The target is a GDSL-type esterase/lipase family protein from Eubacteriales. Its site consists mostly of loops, which present aromatic and methionine side chains alongside charged groups.

Target sequence: MKNVLFYGDSNTWGYQGDNPMHRLDADKRYTGVVAAQFPDVHFIEEGLCGRTICSTDPIDYGRNGMAMLPALLATHDPLDVIVIMLGTNDSKAMYGHSPFTISDAMDRTIKLMQSPLLWSNTMQKPQILLVAPPKMGENLADSVYYGMFDESSAALIRALPARFRTLAEKYGCAFVDGSAVTAAKCSDQIHLTAEEHAVLGRLIADKLRELL

The starting design is a helical minibinder of 93 residues: SRRRREIFEAFGGAYLAVATGDKEENVRLIERLVELGVSSNDIMDRLAISARYMNEELVAELAGMSDEERFERLVERMAADPRYRRDAEYLRQ

A model of the two together, with the target as the first chain:
């Protein structure tokens, strides 16, 4: 039986941007859309609202994705595929990132996920499916979150597909451009609608079929 | 404590700024909340919850108040509405 883990943020968790602090049903969020297409695969959901690639929130330090990844991976060893979609929260204005610093953080994260020391039981590293996160909504200036995210955030996210594609080529990862098919249409302009989750899930499932 | 009171005052101002589309004030108050040590995730959740409850009548009522009173009045109004009682309890934390 193959084991596949989704590593992501609130859009992996299924946060309802039009109904805050509520989660999309399991069959509506993209992780469940994918899982329904592979009934003989064991899927593990690790979506955490606010998760970053590497940015540390001074109060909520458990949201630093790279910092928490070694313990998480050891808990779920063995894994055949890791599907990672992060970067949206790193684009918060308060973190002050550039496209380079976000892509460097993902570079280090991929190296960590491929480290043979983490996969001690099987001596076999998982395949990685790197997913560029969705675009921010066209009406970000009118979002309840404006100021936490701003035009610099949108520009950073727009820069990620090309950079993540280069990283995927560098490390032999598979790649999906989530920003090509989704643009965060909930009123908060950050979170995906159920319809967008379905589109993203189908795109990821098509690529995942090639890896399993 | 004094820090907690400052946090609630900043949220009271932020809730109104979001509701009225005052982007400059919204940015200023988010930055203030970050300086006061509120996590970015907590800021986002609280802003989203308050915006869901706001309407034109409540905005008009809050406009004439101090930021501290705005916070307290919003939470009191939410607590009195059964649909939002849990949200009000969350905002009081």
């Amino acid at each position: 039986m193959k084991n596949v883990l989704f590593y992501g943020d609130s859009n992996t968790w299924g946060y309802q941007g039009d109904n805050p602090m509520h989660r999309l049903d399991a069959d509506k969020r993209y992780t469940g859309v994918v899982a329904a297409q592979f009934p003989d695969v064991h899927f593990i959901e690790e979506g955490l609202c606010g998760r970053t690639i590497c940015s540390t929130d001074p109060i909520d330090y458990g949201r630093n994705g790279m910092a928490m990844l070694p313990a998480l991976l050891a808990t779920h060893d063995p894994l055949d595929v890791i599907v990672i979609m992060l970067g949206t929260n790193d684009s918060k204005a308060m973190y002050g990132h550039s496209p380079f610093t976000i892509s460097d953080a993902m570079d280090r994260t991929i190296k960590l996920m491929q480290s043979p020391l983490l996969w001690s039981n099987t001596m076999q590293k998982p395949q990685i499916l790197l997913v560029a996160p969705p675009k921010m909504g066209e009406n970000l200036a009118d979002s309840v979150y404006y100021g936490m995210f701003d035009e610099s955030s949108a520009a950073l996210i727009r820069a990620l597909p090309a950079r993540f594609r280069t990283l995927a080529e560098k490390y032999g990862c598979a790649f999906v451009d989530g920003s090509a098919v989704t643009a965060a249409k909930c009123s908060d302009q950050i979170h995906l609608t159920a319809e967008e989750h379905a589109v993203l899930g189908r795109l990821i499932a098509d690529k995942l079929r090639e890896l399993l | 404590s004094r820090r907690r009171r400052e946090i609630f005052e900043a949220f009271g101002g932020a809730y109104l700024a979001v509701a009225t589309g005052d982007k400059e004030e919204n940015v200023r108050l988010i930055e203030r909340l970050v300086e006061l040590g509120v996590s970015s995730n907590d800021i986002m959740d609280r802003l989203a919850i308050s915006a869901r409850y706001m309407n034109e009548e409540l905005v008009a009522e809050l406009a004439g108040m101090s930021d501290e009173e705005r916070f307290e009045r919003l939470v009191e109004r939410m607590a009195a509405d059964p649909r939002y009682r849990r949200d009000a309890e969350y905002l009081r934390q």

All structures here, and all gains or losses in binding, are computed rather than measured. Each variant is made from the best design so far, called the template.

## Variant 1: position 52

Binder R52, in helix 3, hydrogen-bonds to target N19 and rests against P20. Does R to P at position 52 favour binding or disfavour it?

Result: It is predicted to disfavour it, and the template stays. P52 makes no lasting target contact, and proline, lacking a backbone NH, probably disturbs the helix.

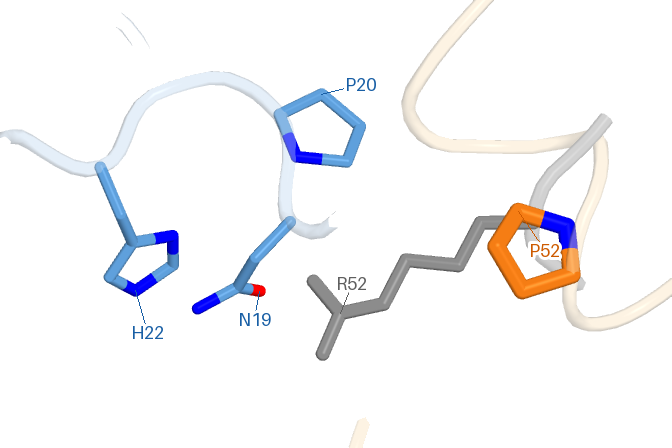
R to P at position 52, with the old side chain in gray, the new in orange, and target N19, P20 and H22 in blue. The close-ups each come from a single predicted structure, whose polar contacts are dashed; the text follows the consensus of the predictions, so the two can differ.

## Variant 2: position 26

Binder N26, in helix 2, hydrogen-bonds to the backbone of target Y146. Does N to Q at position 26 retain, exceed or fall short of the template's binding?

Result: Predicted binding far exceeds it, and this variant becomes the template. Q26 bonds to the backbone of target S143, V144 and Y146. Binder I30 also gains contact with target M148, while binder K23 leaves target Y146. The extra methylene likely lets the amide reach more of the loop.

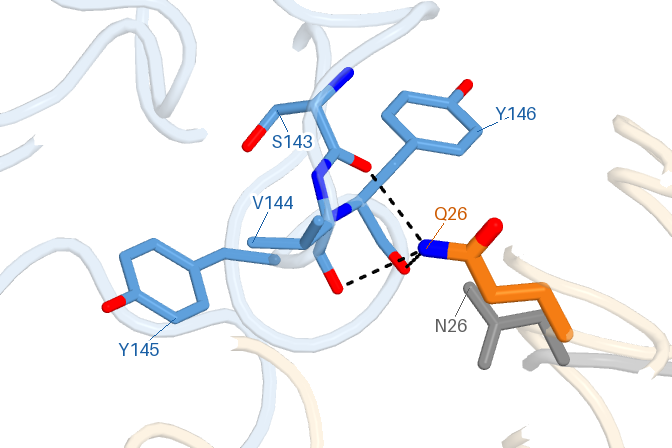
N to Q at position 26, beside target S143 to Y146.

## Variant 3: position 52

Binder R52 still meets target N19 and P20. How does R to A at position 52 compare with the template?

Result: It probably matches the template in predicted binding, and is not kept. A52 only grazes target P20, and binder V34 loses contact with target M94. The arginine's contacts seem dispensable, suggesting that proline's penalty comes from its effect on the backbone.

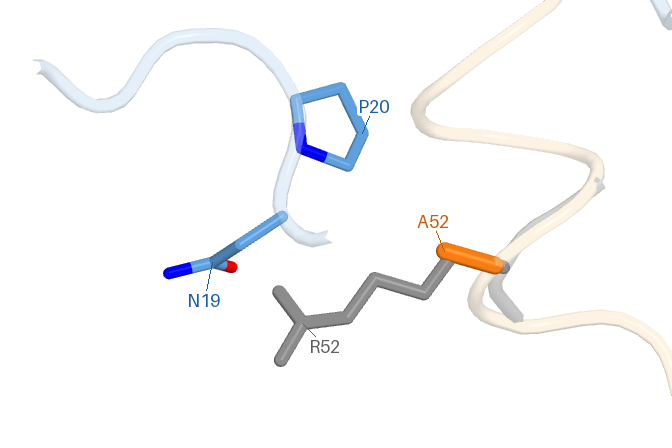
R to A at position 52, with target N19 and P20.

## Variant 4: positions 23, 40, 45 and 52

Binder K23 forms a salt bridge with target D142. Binder S40 hydrogen-bonds to target D57 and K92, D45 to target Y15, and R52 to target N19. With K to L at position 23, S to D at 40, D to L at 45 and R to L at 52, would you call the binder stronger or weaker?

Result: Much weaker, by prediction, so the template stands. The variant cannot be placed reliably on the target. Losing several polar partners may be responsible, but no single mutation can be blamed.

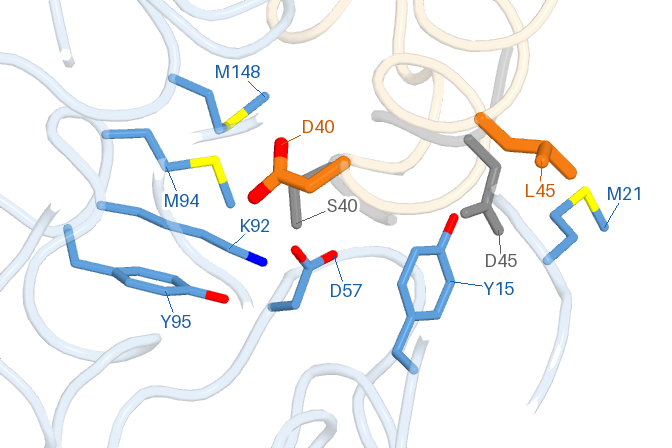
S to D at position 40 and D to L at 45, laid onto the template's pose near target Y15, M21, D57 and K92.

## Variant 5: positions 18, 67, 68 and 93

Binder V18, in helix 1, touches target V144. Binder D67 and E68, in helix 5, and the terminal Q93 have no regular target partner. Does binding rise after V to I at position 18, D to N at 67, E to L at 68 and Q to S at 93?

Result: Yes, predicted binding rises, and all four mutations enter the template. I18 still touches target V144. Binder Q26 gains packing against target Y146, and S39 against target D57 and D60. Binder D45 loses its bond to target Y15, and Y90 its contact with target M21. Isoleucine may fill the space better, though its contribution is not isolated.

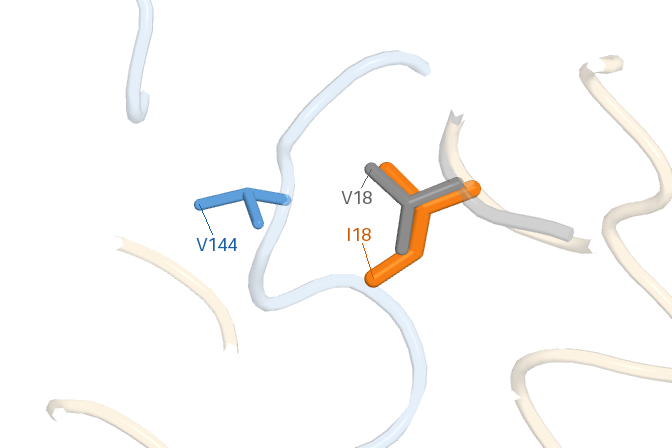
V to I at position 18, beside target V144.

## Variant 6: positions 23, 39, 40 and 52

Binder S39, in the loop before helix 3, lies against target D57 and D60, while binder K23, S40 and R52 keep their polar partners. Do K to R at position 23, S to N at 39, S to D at 40 and R to L at 52 favour binding or disfavour it?

Result: They strongly disfavour it in the model and are dropped. R23 keeps the salt bridge and L52 touches target P20, but N39 only brushes the two aspartates. D40 pairs with target K92 and bonds to Y95, yet loses the bonds to target D57 and sits near D60. Repulsion between the acids plausibly contributes.

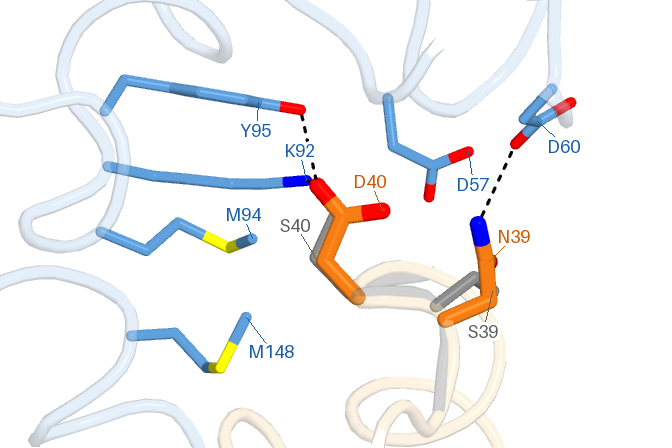
S to D at position 40 and S to N at 39, with target D57, D60, K92 and Y95.

## Variant 7: positions 23, 26, 40 and 52

Binder Q26 holds the target's loop backbone, while K23, S40 and R52 have partners including target D142, K92 and N19, respectively. With K to V at position 23, Q to W at 26, S to R at 40 and R to N at 52, does binding retain, exceed or fall short of the template's level?

Result: It is predicted to fall far short, and nothing is kept. No dependable binding arrangement emerges. Tryptophan probably cannot replace the amide's bonds, and arginine may crowd and repel target K92.

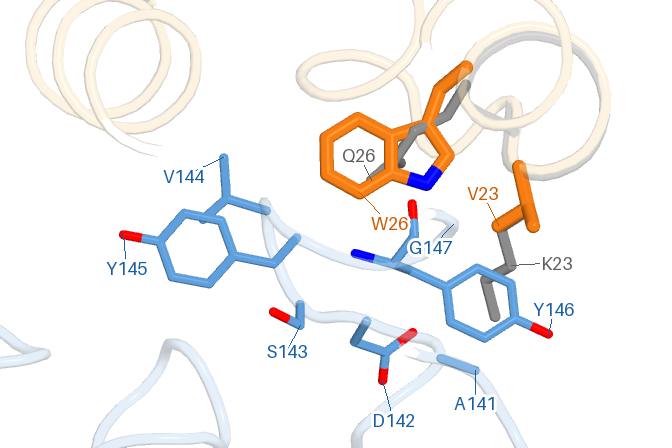
Q to W at position 26 and K to V at 23, laid onto the template's pose beside target A141 to G147.

## Variant 8: positions 26, 27, 39 and 48

Binder Q26 and V27 contact target Y146, S39 adjoins target D57 and D60, and A48 nestles against target P20 and Y145. How do Q to K at position 26, V to E at 27, S to D at 39 and A to S at 48 affect the binder?

Result: It is expected to underperform the template badly, and is set aside. Its position on the target is uncertain. Possible causes include losing the amide and putting acids beside an aromatic ring and other acids.

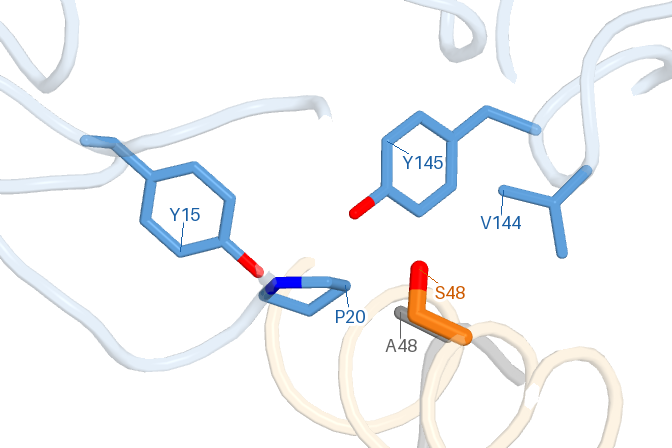
A to S at position 48, laid onto the template's pose near target Y15, P20, V144 and Y145.

## Variant 9: position 49

Binder I49, in helix 3, leans on target M21. Would I to V at position 49 make a stronger or weaker binder?

Result: Neither; predicted binding is comparable, and I49 stays. V49 still reaches target M21, so the extra carbon seems to add little.

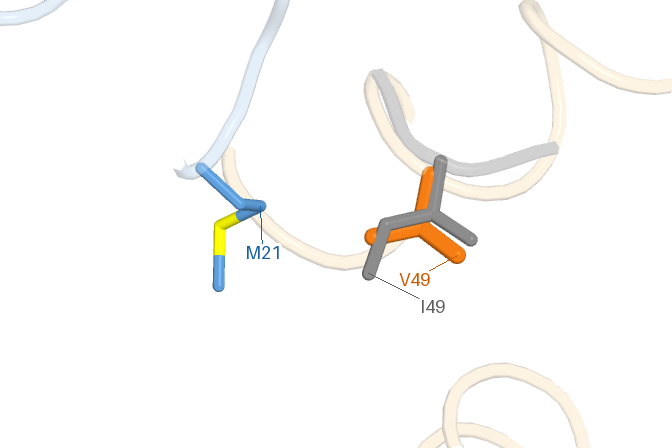
I to V at position 49, beside target M21.

## Variant 10: position 44

Binder M44, in helix 3, lies among target Y145, M148 and F149. Does binding rise after M to I at position 44?

Result: No, computed binding falls sharply, and M44 stays. I44 reaches only target Y145. Nearby, binder S39 and N41 gain hydrogen bonds, but S40 loses its backbone bond to target D57. The shorter, branched side chain probably cannot span this hydrophobic patch.

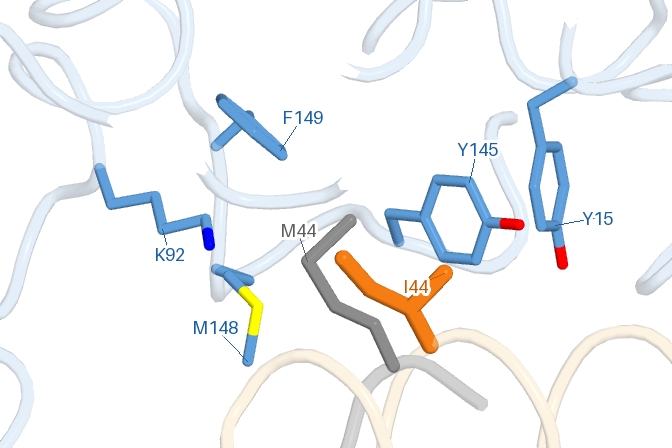
M to I at position 44, with target Y145, M148 and F149.

## Variant 11: positions 23, 30, 51 and 52

Binder K23 pairs with target D142, I30 covers target G147 and M148, A51 skims target V144, and R52 bonds to target N19. Do K to F at position 23, I to V at 30, A to L at 51 and R to Q at 52 favour binding or disfavour it?

Result: They are predicted to disfavour it greatly, leaving the template unchanged. Without a trustworthy pose, a lost salt bridge and thinner packing are only possible explanations.

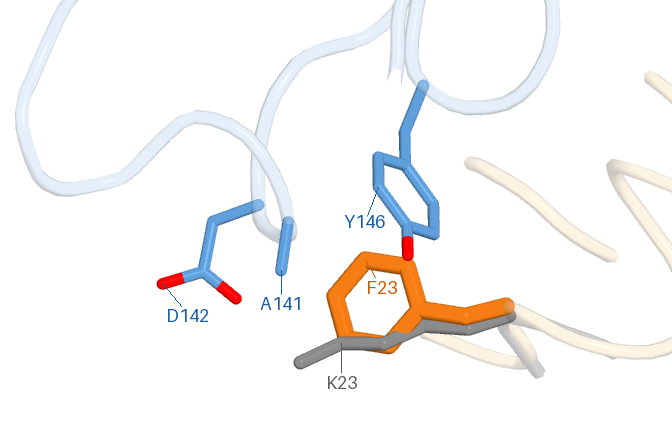
K to F at position 23, laid onto the template's pose near target A141, D142 and Y146.

## Variant 12: position 48

Binder A48, in helix 3, fits against target P20 and Y145. Does A to R at position 48 retain, exceed or fall short of the template's binding?

Result: Modelled binding falls short, so A48 remains. R48 adds hydrogen bonds to target Y15 and Y145, but binder S39 and D45 lose contact with target D60 and M21, respectively. Accommodating a large charged group may cost more than the new bonds return.

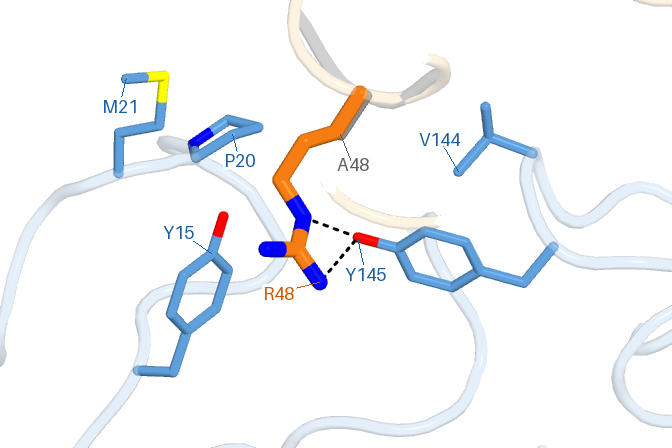
A to R at position 48, with target Y15, P20, M21 and Y145.

## Variant 13: position 34

Binder V34, in helix 2, touches target M94. How does V to I at position 34 compare with the template?

Result: It probably matches the template in computed binding, and is not adopted. I34 keeps that contact, and binder S40 also reaches target M94, while binder S39 leaves target D60. The extra bulk appears to be tolerated.

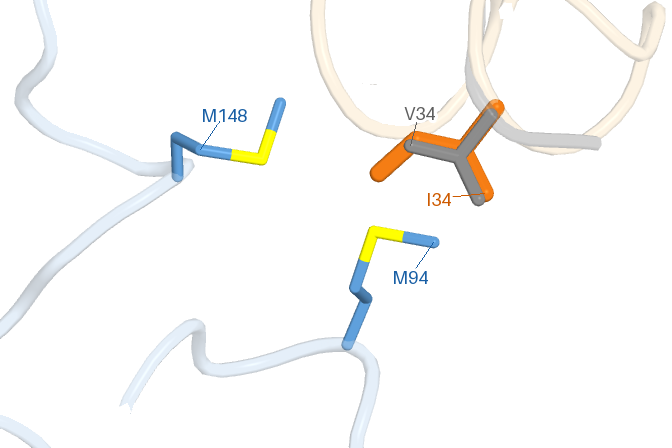
V to I at position 34, with target M94 and M148.

## Variant 14: position 44

Binder M44 spans target Y145, M148 and F149. Would M to F at position 44 make a stronger or weaker binder?

Result: Far weaker in the prediction, so M44 is retained. F44 keeps all three partners and adds target K92, so its own contacts do not explain the loss. The rigid ring may displace its neighbours: as with isoleucine, binder S39 leaves target D57, and S40 loses its backbone bond to that residue.

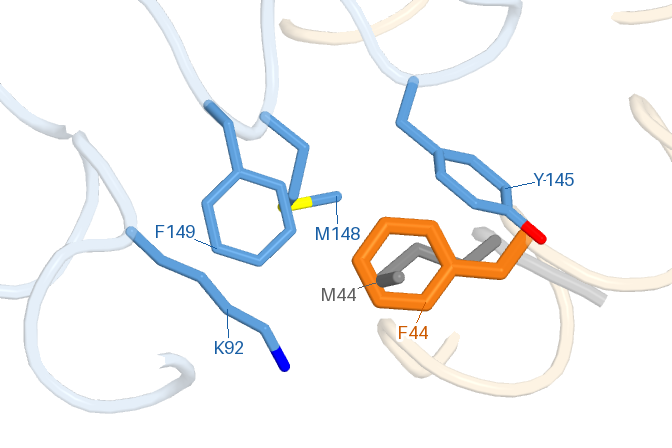
M to F at position 44, with target K92, Y145, M148 and F149.

## Variant 15: position 15

The binder's own Y15, in helix 1, has no persistent target contact. Does binding rise after Y to F at position 15?

Result: No, predicted binding stays flat, and the template is kept. F15 also makes no lasting contact, so the hydroxyl likely matters little. Binder S39 loses contact with target D60 at no evident cost.

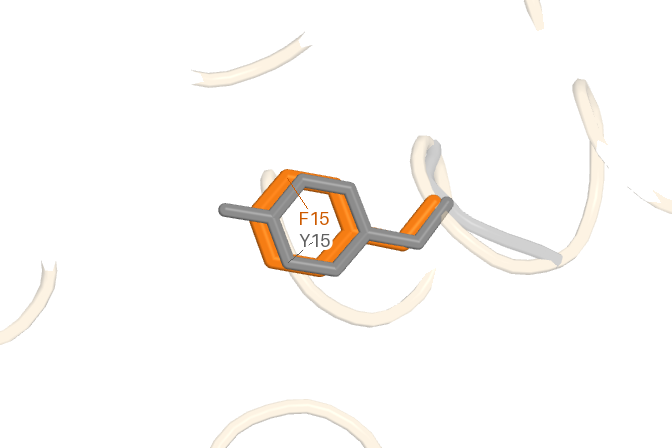
Y to F at binder position 15, with no target residue close enough to draw.

## What the target wants

The best design is variant 5, with predicted binding far better than the start. It carries N to Q at position 26, V to I at 18, D to N at 67, E to L at 68 and Q to S at 93.

Final sequence: SRRRREIFEAFGGAYLAIATGDKEEQVRLIERLVELGVSSNDIMDRLAISARYMNEELVAELAGMSNLERFERLVERMAADPRYRRDAEYLRS

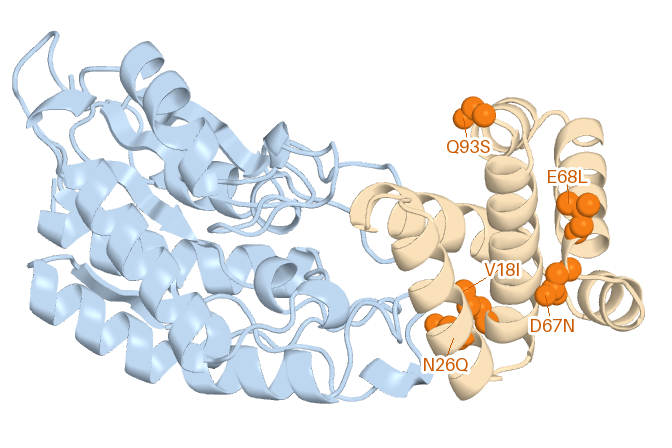
The final complex, with the target pale blue, the binder pale orange and the mutated side chains as orange spheres.

The predictions most clearly favour glutamine at binder position 26, bonding to the backbone of target S143, V144 and Y146, and flexible methionine at 44, against target Y145, M148 and F149. Binder I18, V27, I30 and I43 extend the nonpolar packing along that loop, and small alanine is preferred to arginine at 48.

The favoured design also keeps binder S39, S40 and N41, all neutral and polar, at the charged patch of target D57, D60 and K92, and binder K23 opposite target D142, though none of these is tested alone. Binder positions 34 and 49 accept valine or isoleucine, and 52 tolerates alanine.

The predictions argue against proline at 52, isoleucine or phenylalanine at 44 and, less certainly, acids at 39 or 40 or replacing several polar contacts at once.